# Redesigning a minibinder against a Roadblock/LAMTOR2 domain

The target is a Roadblock/LAMTOR2 domain-containing protein from Desulfonauticus.

Target sequence: MSNILDRLTSLEGVKGVWISVGGRKKSKILLSLDDRVKEQLEQVVNYCQEIVKGEKIVLGCKTEYDFFLINVFSSDTYVVVWAGETIDSAILKMEIDIILEEFFENNKSLFKKFKFW

Starting binder: SLIEEAREFAREIRERLSGLGEPDEVYAEFFQREFRKRGLEEEFKKLNEELKKEYGVELEPVSQ

Folding the sequences together gives this model.
């Protein structure tokens, strides 16, 4: 869990990351975020957690100064990335997607590798 | 219905994201796959245009 936080925050422009995996929450926040914005992010994630099924929900939100990428995989698993002005948010999203796919594929393999007992 | 679910989703997302600093662009990857599975891709494109105009939420991300 700390490794994925380090990988994500090392990407250019990333200001903070919040993650939940199976309800276990962690964050790495490099810059101060207004408490009201944090509350709004929590409300968006909570809504997505209530409706997610089968496939994950991915939200991208671009404002004048910020980019938020929100991945909700299930009711207890999500990743929120907060970035500032970036040269190309599509490239940043692609880099984030690669990291997320690697992380969750590895954890999925460890958890679901059952052939017997 | 799937159309009604997608419309409600776009409305709810826009409302909740409005507090993040007046978003210029909002997109979501959630419904496109379900429409494709049901053979409703043209209906999805039309709906996506309507939702973008009404709520500023694009259910199909713009790729580069």
């Amino acid at each position: 869990m700390s490794n994925i936080l380090d990988r994500l925050t090392s990407l250019e422009g990333v200001k903070g990351v919040w993650i939940s995996v199976g309800g276990r929450k962690k964050s790495k926040i490099l810059l101060s975020l207004d408490d009201r914005v944090k509350e709004q992010l929590e409300q968006v994630v909570n809504y997505c957690q209530e409706i997610v099924k089968g496939e994950k929900i991915v939200l991208g939100c671009k404002t004048e100064y910020d980019f938020f990428l929100i991945n909700v995989f299930s009711s207890d698993t999500y990743v929120v990335v907060w970035a500032g002005e970036t040269i190309d948010s599509a490239i940043l999203k692609m880099e984030i997607d690669i990291i997320l796919e690697e992380f969750f594929e590895n954890n999925k393999s460890l958890f679901k590798k059952f052939k017997f007992w | 219905s799937l159309i009604e679910e997608a419309r409600e989703f776009a409305r709810e997302i826009r409302e909740r994201l409005s507090g993040l600093g007046e978003p210029d662009e909002v997109y979501a990857e959630f419904f496109q796959r379900e429409f494709r599975k049901r053979g409703l891709e043209e209906e999805f494109k039309k709906l996506n245009e309507e939702l973008k105009k009404e709520y500023g939420v694009e259910l199909e991300p713009v790729s580069q």

All structures and binding outcomes here are computational estimates, and none has been measured.

## 1. E29D+F30L+E34Q

Does E29D+F30L+E34Q help or harm binding?

Prediction: Neither, really. The shorter Asp29 keeps the binder's backbone hydrogen bond to target Val58 but loses the salt bridge to target Lys93. Binder Leu30 retains only Ile57 of phenylalanine's target partners Ile51, Glu55 and Ile57. Binder Gln34 removes a negative charge near target Glu55, perhaps compensating. The starting binder remains the working design.

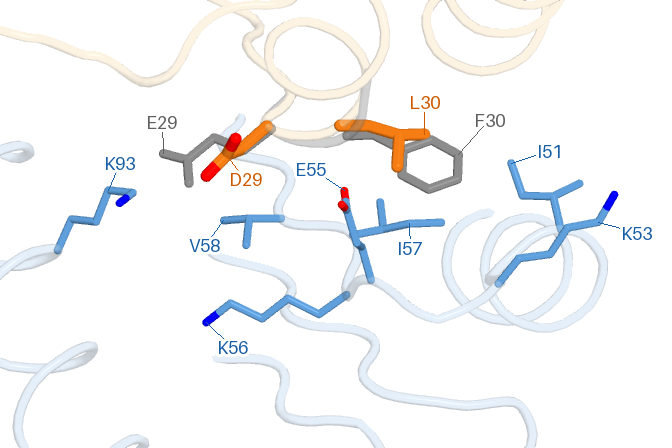
F30L and E29D near target Ile57, Val58 and Lys93, with old side chains gray, new ones orange and target residues blue. Each close-up shows one of several predicted models, with close polar atoms joined by dashes; some don't hold up in repeat predictions, and the text doesn't count them.

## 2. F9Y+Y27R

Is F9Y+Y27R beneficial, detrimental or neutral?

Prediction: Strongly detrimental. In the working design, Phe9 rests against target Tyr47, Ile51 and Ile57, and Tyr27 against target Gly60 and Lys93. The mutant cannot be placed reliably, so its contacts are unknown.

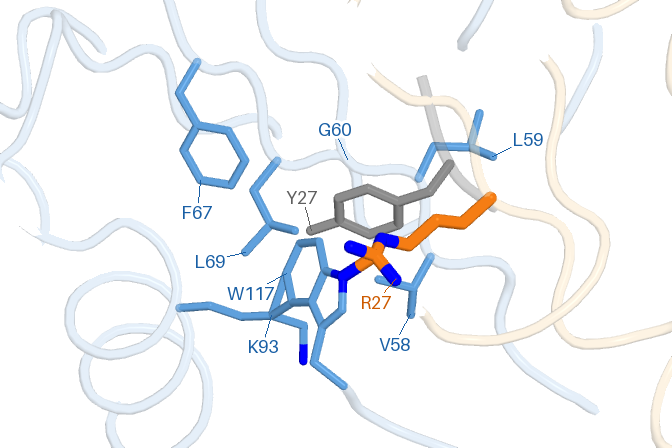
Y27R with target Gly60, Phe67 and Lys93.

## 3. I3V+Y27R+E41D

Can I order I3V+Y27R+E41D without losing binding?

Prediction: Yes, binding should hold steady. Binder Arg27 loses tyrosine's packing but keeps the backbone bond to target Gly60; the other replacements make no lasting contact. This tolerance implicates F9Y in mutant 2, perhaps because its hydroxyl suits a hydrophobic patch poorly. The working design stays.

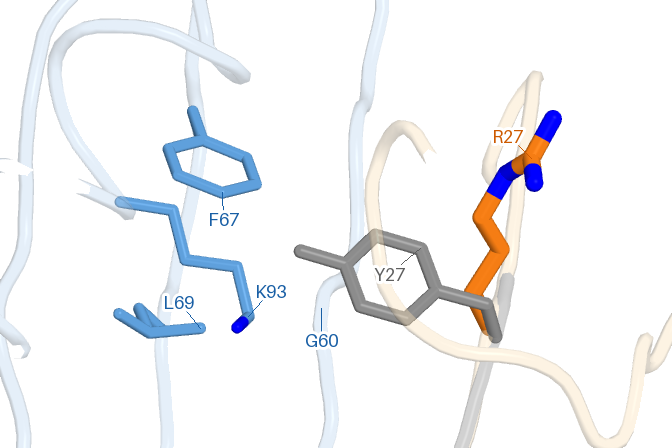
Y27R with target Gly60, Phe67, Leu69 and Lys93.

## 4. P23S+A28W+F30L

What is the binding outcome of P23S+A28W+F30L?

Prediction: A large reduction. Binder Pro23 normally sits against target Cys61, while Ala28 grazes target Val58 and Leu59. No dependable pose emerges. Since F30L is tolerated in mutant 1, proline's loss or tryptophan's bulk is the likelier cause.

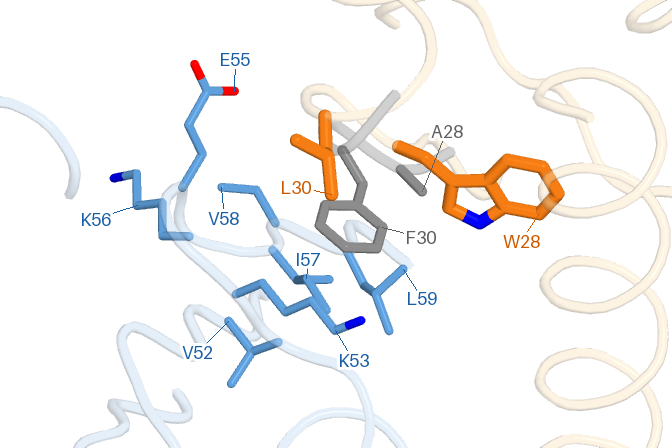
F30L and A28W with target Ile57, Val58 and Leu59.

## 5. F30Y+K45E

Does F30Y+K45E weaken the interaction?

Prediction: No, it tightens. Binder Tyr30 gives up packing against target Ile51 and Glu55, keeps Ile57, and hydrogen-bonds to the target's Lys53 backbone, plausibly through its new hydroxyl. Binder Arg33 gains a bond to the target's Lys56 backbone. Binder position 45 makes no steady contact but could contribute indirectly. This mutant becomes the working design.

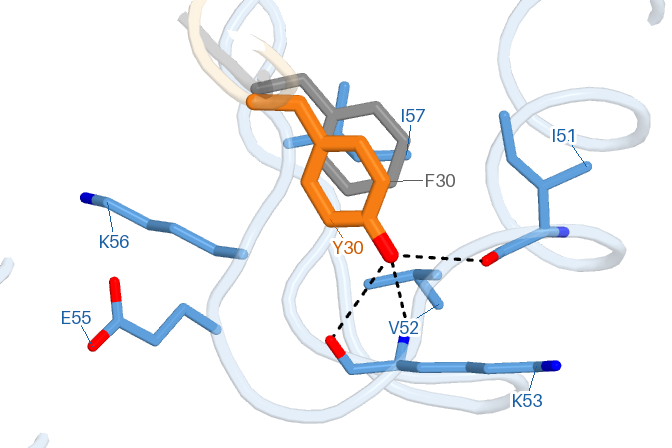
F30Y with target Ile51, Lys53 and Ile57.

## 6. L20A+Y27I

Does L20A+Y27I help or harm binding?

Prediction: It harms binding greatly. Binder Leu20 nestles against target Val37, Leu41 and Phe68, whereas alanine offers only a backbone bond to target Gln40. Binder Ile27 loses tyrosine's packing, and the pose shifts. Because arginine sheds that packing harmlessly in mutant 3, the missing leucine probably matters more.

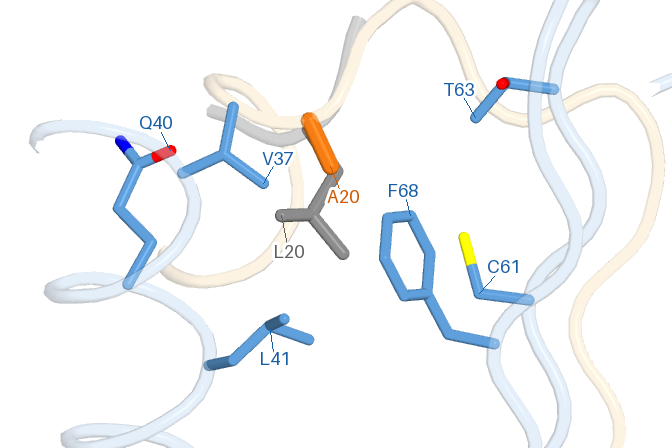
L20A with target Val37, Gln40, Leu41 and Phe68.

## 7. R16P+D24V+Y27R

Is R16P+D24V+Y27R beneficial, detrimental or neutral?

Prediction: Beneficial. Binder Pro16 keeps target Val44 and trades Tyr47 for Gln40 and Gln43. Binder Val24 adds packing against target Thr63, while Val24 and Arg27 preserve their backbone bonds. Binder Val62 settles onto target Val58, Leu59 and Gly60. The added nonpolar contact may outweigh losses that include binder Glu29's salt bridge. All three replacements carry forward.

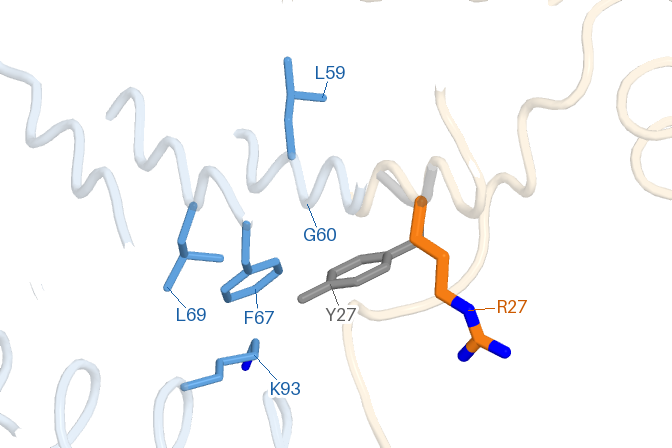
Y27R with target Gly60, Phe67 and Lys93.

## 8. V24Y+E25Q+V26Y

Can I order V24Y+E25Q+V26Y without losing binding?

Prediction: No, binding likely drops sharply. Binder Val24 and Glu25 normally pair with the target's Lys62 backbone, and Val26 brushes target Gly60 and Cys61. Two bulky tyrosines might disrupt this strand pairing, but the mutant's placement is too uncertain to tell.

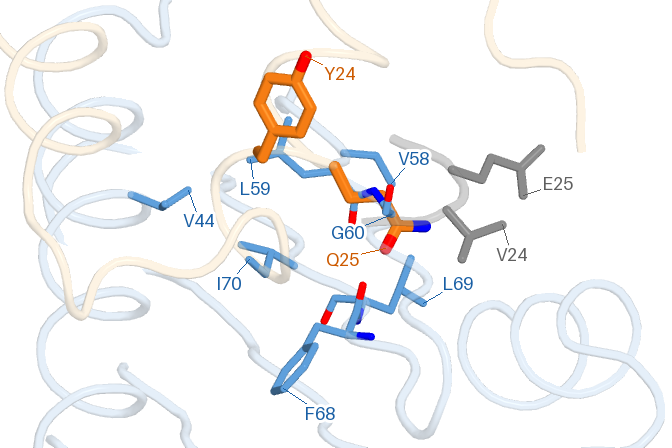
V24Y and E25Q laid onto the earlier design's pose, with target Val58, Leu59, Gly60 and Phe68.

## 9. E22K+R33N

What is the binding outcome of E22K+R33N?

Prediction: No meaningful shift. Binder Asn33 loses arginine's salt bridge to target Glu55 and hydrogen bond to target Lys56. Binder Lys22 gains a backbone bond to target Glu64, possibly offsetting this. Neither replacement is kept.

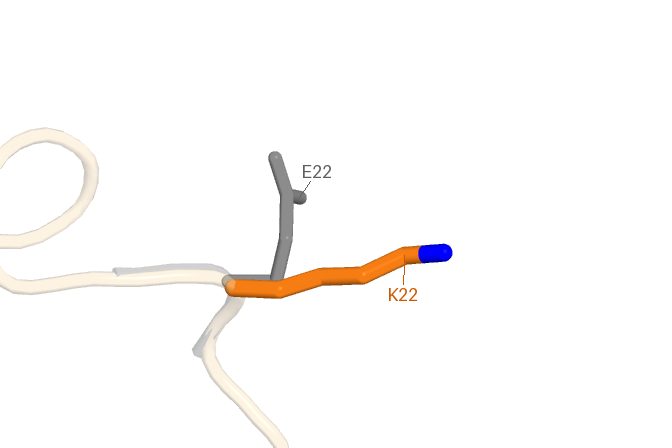
E22K, with no target residue near enough to draw.

## 10. F9M+E15D

Does F9M+E15D weaken the interaction?

Prediction: Yes, it weakens. Binder Met9 still meets target Tyr47, Ile51 and Ile57 but misses Leu59, while binder Asp15 loses a glancing contact with target Gln40. A flexible chain may fill the hydrophobic patch less well than phenylalanine's ring.

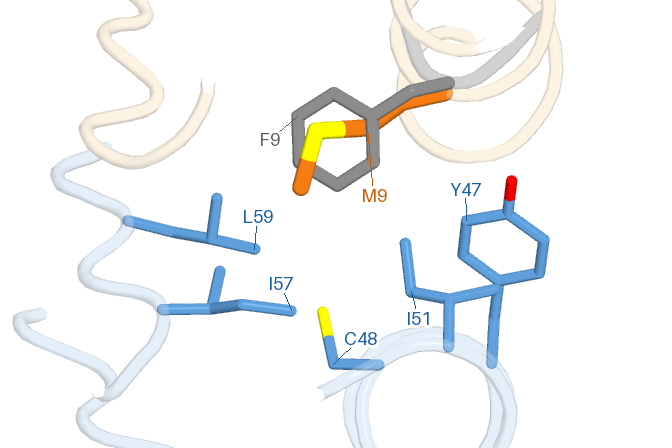
F9M with target Tyr47, Ile51, Ile57 and Leu59.

## 11. G21A+E22D

Does G21A+E22D help or harm binding?

Prediction: It harms binding greatly. These binder loop positions at most skim the target before and after. Binder Arg33 loses its bond to target Lys56, but mutant 9 tolerates that, so the contacts do not explain the drop.

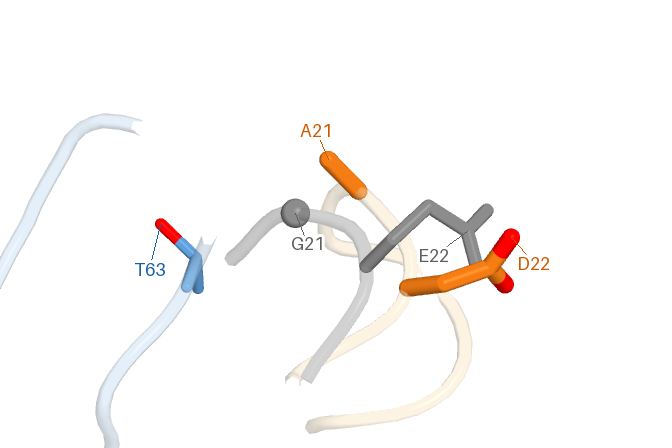
E22D and G21A with target Thr63.

## 12. E22Q+V26N

Is E22Q+V26N beneficial, detrimental or neutral?

Prediction: Strongly detrimental. Both original binder residues touch the target only lightly, yet the mutant has no reliable pose. Since position 22 accepts lysine, suspicion falls on V26N: asparagine favors strands less than valine does.

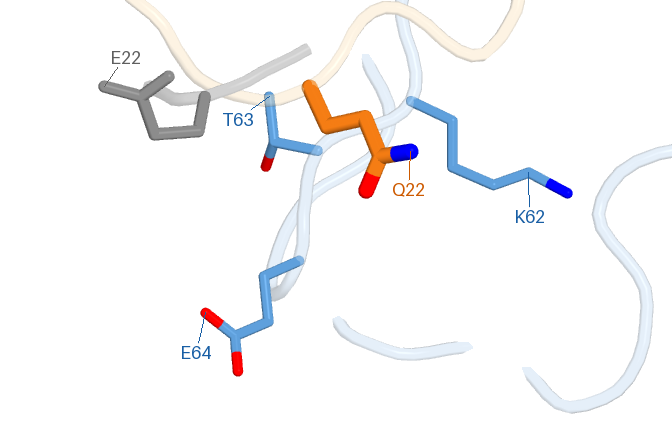
E22Q laid onto the earlier design's pose, with target Lys62, Thr63 and Glu64.

## 13. V24Q+Y30E

Can I order V24Q+Y30E without losing binding?

Prediction: No, binding likely falls steeply. Binder Gln24 retains valine's contacts and adds target Glu64. Binder Glu30 loses the bond to target Lys53 and the packing against target Ile57, making tyrosine's removal the likelier cause.

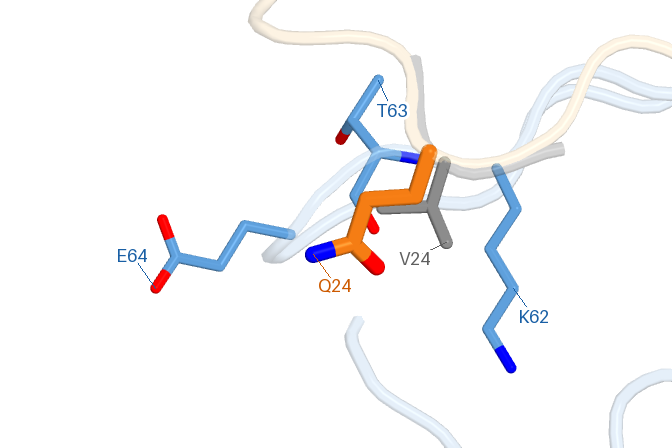
V24Q with target Lys62, Thr63 and Glu64.

## 14. E12N+L20I+E29K

What is the binding outcome of E12N+L20I+E29K?

Prediction: A reduction. In the binder, Asn12 keeps target Tyr47, Ile20 loses target Val37, and Lys29 swaps its backbone bond to target Val58 for contact with Glu55. The pose shifts, with binder Val24 pairing to target Gly60 instead of Lys62. This slipped strand may explain the loss.

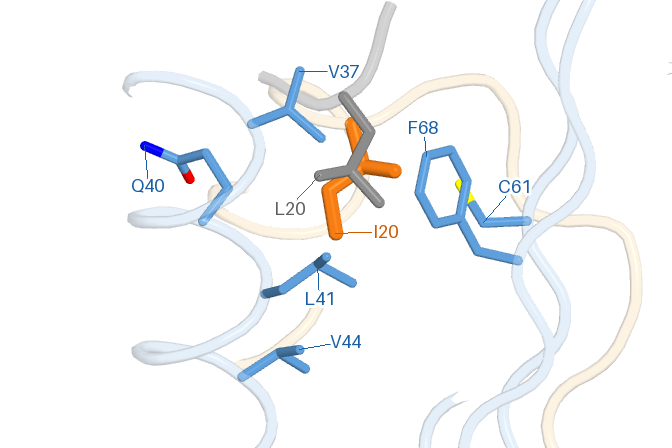
L20I with target Val37, Leu41, Cys61 and Phe68.

## 15. G19I+E25M+R33E

Does G19I+E25M+R33E weaken the interaction?

Prediction: Yes, severely. Binder Ile19 adds packing against target Arg36, Val37 and Gln40, and binder Met25 keeps its backbone bond. However, the binder's Glu33 leaves the interface, Leu20 loses target Leu41, and Val24 unpairs from target Lys62. Crowding at position 19 or repulsion between Glu33 and target Glu55 could be responsible.

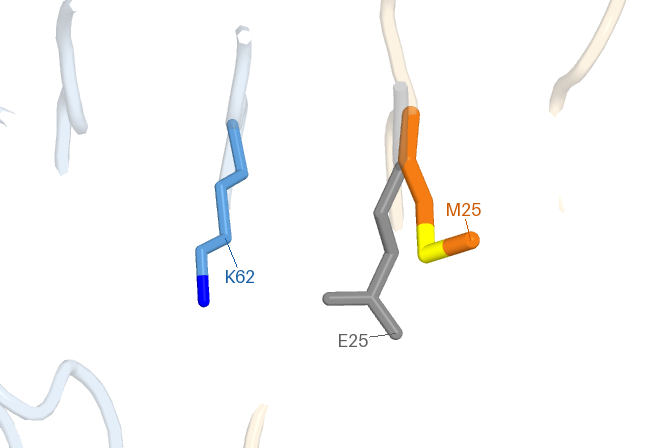
E25M with target Lys62.

## 16. E22D+E60K

Does E22D+E60K help or harm binding?

Prediction: It helps. Neither replacement gains a contact, so the reason is unclear. Elsewhere in the binder, Ile13 gains target Val44, and Val24 and Glu25 press against target Lys62, while Phe9 and Arg33 lose contacts. E22D also appears in mutant 11, suggesting that the loop there suffers from losing glycine's flexibility. Both replacements carry forward.

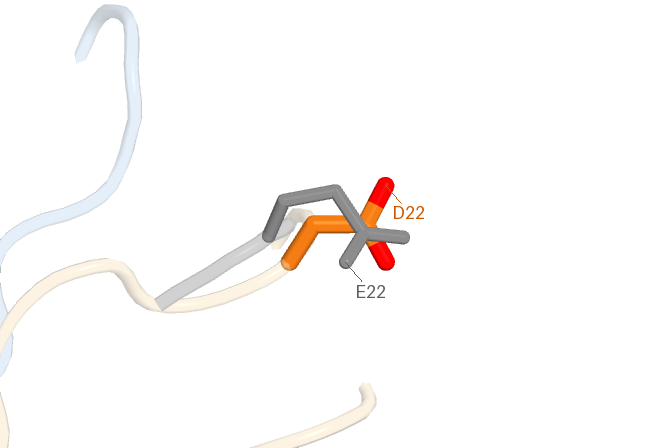
E22D, with no target residue near enough to draw.

## The final design

Mutant 16 is the best overall, with predicted binding far better than at the start. It carries R16P+E22D+D24V+Y27R+F30Y+K45E+E60K.

Final binder: SLIEEAREFAREIREPLSGLGDPVEVRAEYFQREFRKRGLEEEFEKLNEELKKEYGVELKPVSQ

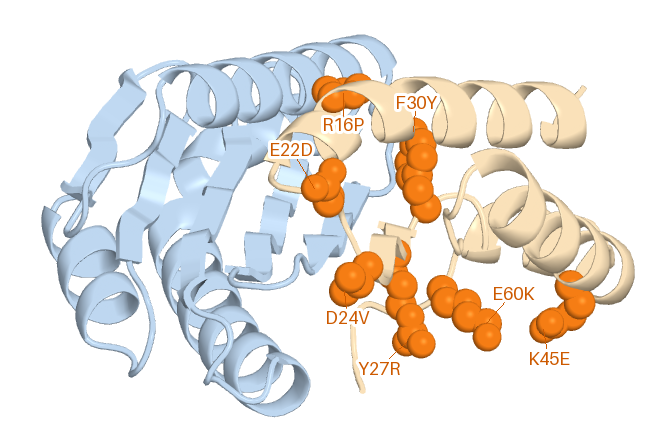
The final complex, with the target pale blue, the binder pale orange and side chains that differ from the start as orange spheres.

## What this target wants

The predictions favor a binder helix with a hydrophobic face: Phe9 against target Tyr47, Ile51 and Ile57; Ile13, Pro16 and Leu17 around target Val44; and Leu20 against target Val37, Leu41 and Phe68.

They also favor a strand whose positions 24, 25, 27 and 29 pair with the backbone of target Lys62, Gly60 and Val58. Side chains at 27 and 29 have some latitude. Beyond the strand, binder Tyr30 offers both a ring for target Ile57 and a hydrogen bond to target Lys53, while binder Val62 adds nonpolar packing.

The predictions disfavor shrinking or reshaping binder Leu20, replacing Phe9, Gly21 or Val26, putting an acid at position 30, or crowding the strand with aromatics at 24, 26 or 28. Every mutant combines replacements, so these single-position preferences remain inferences.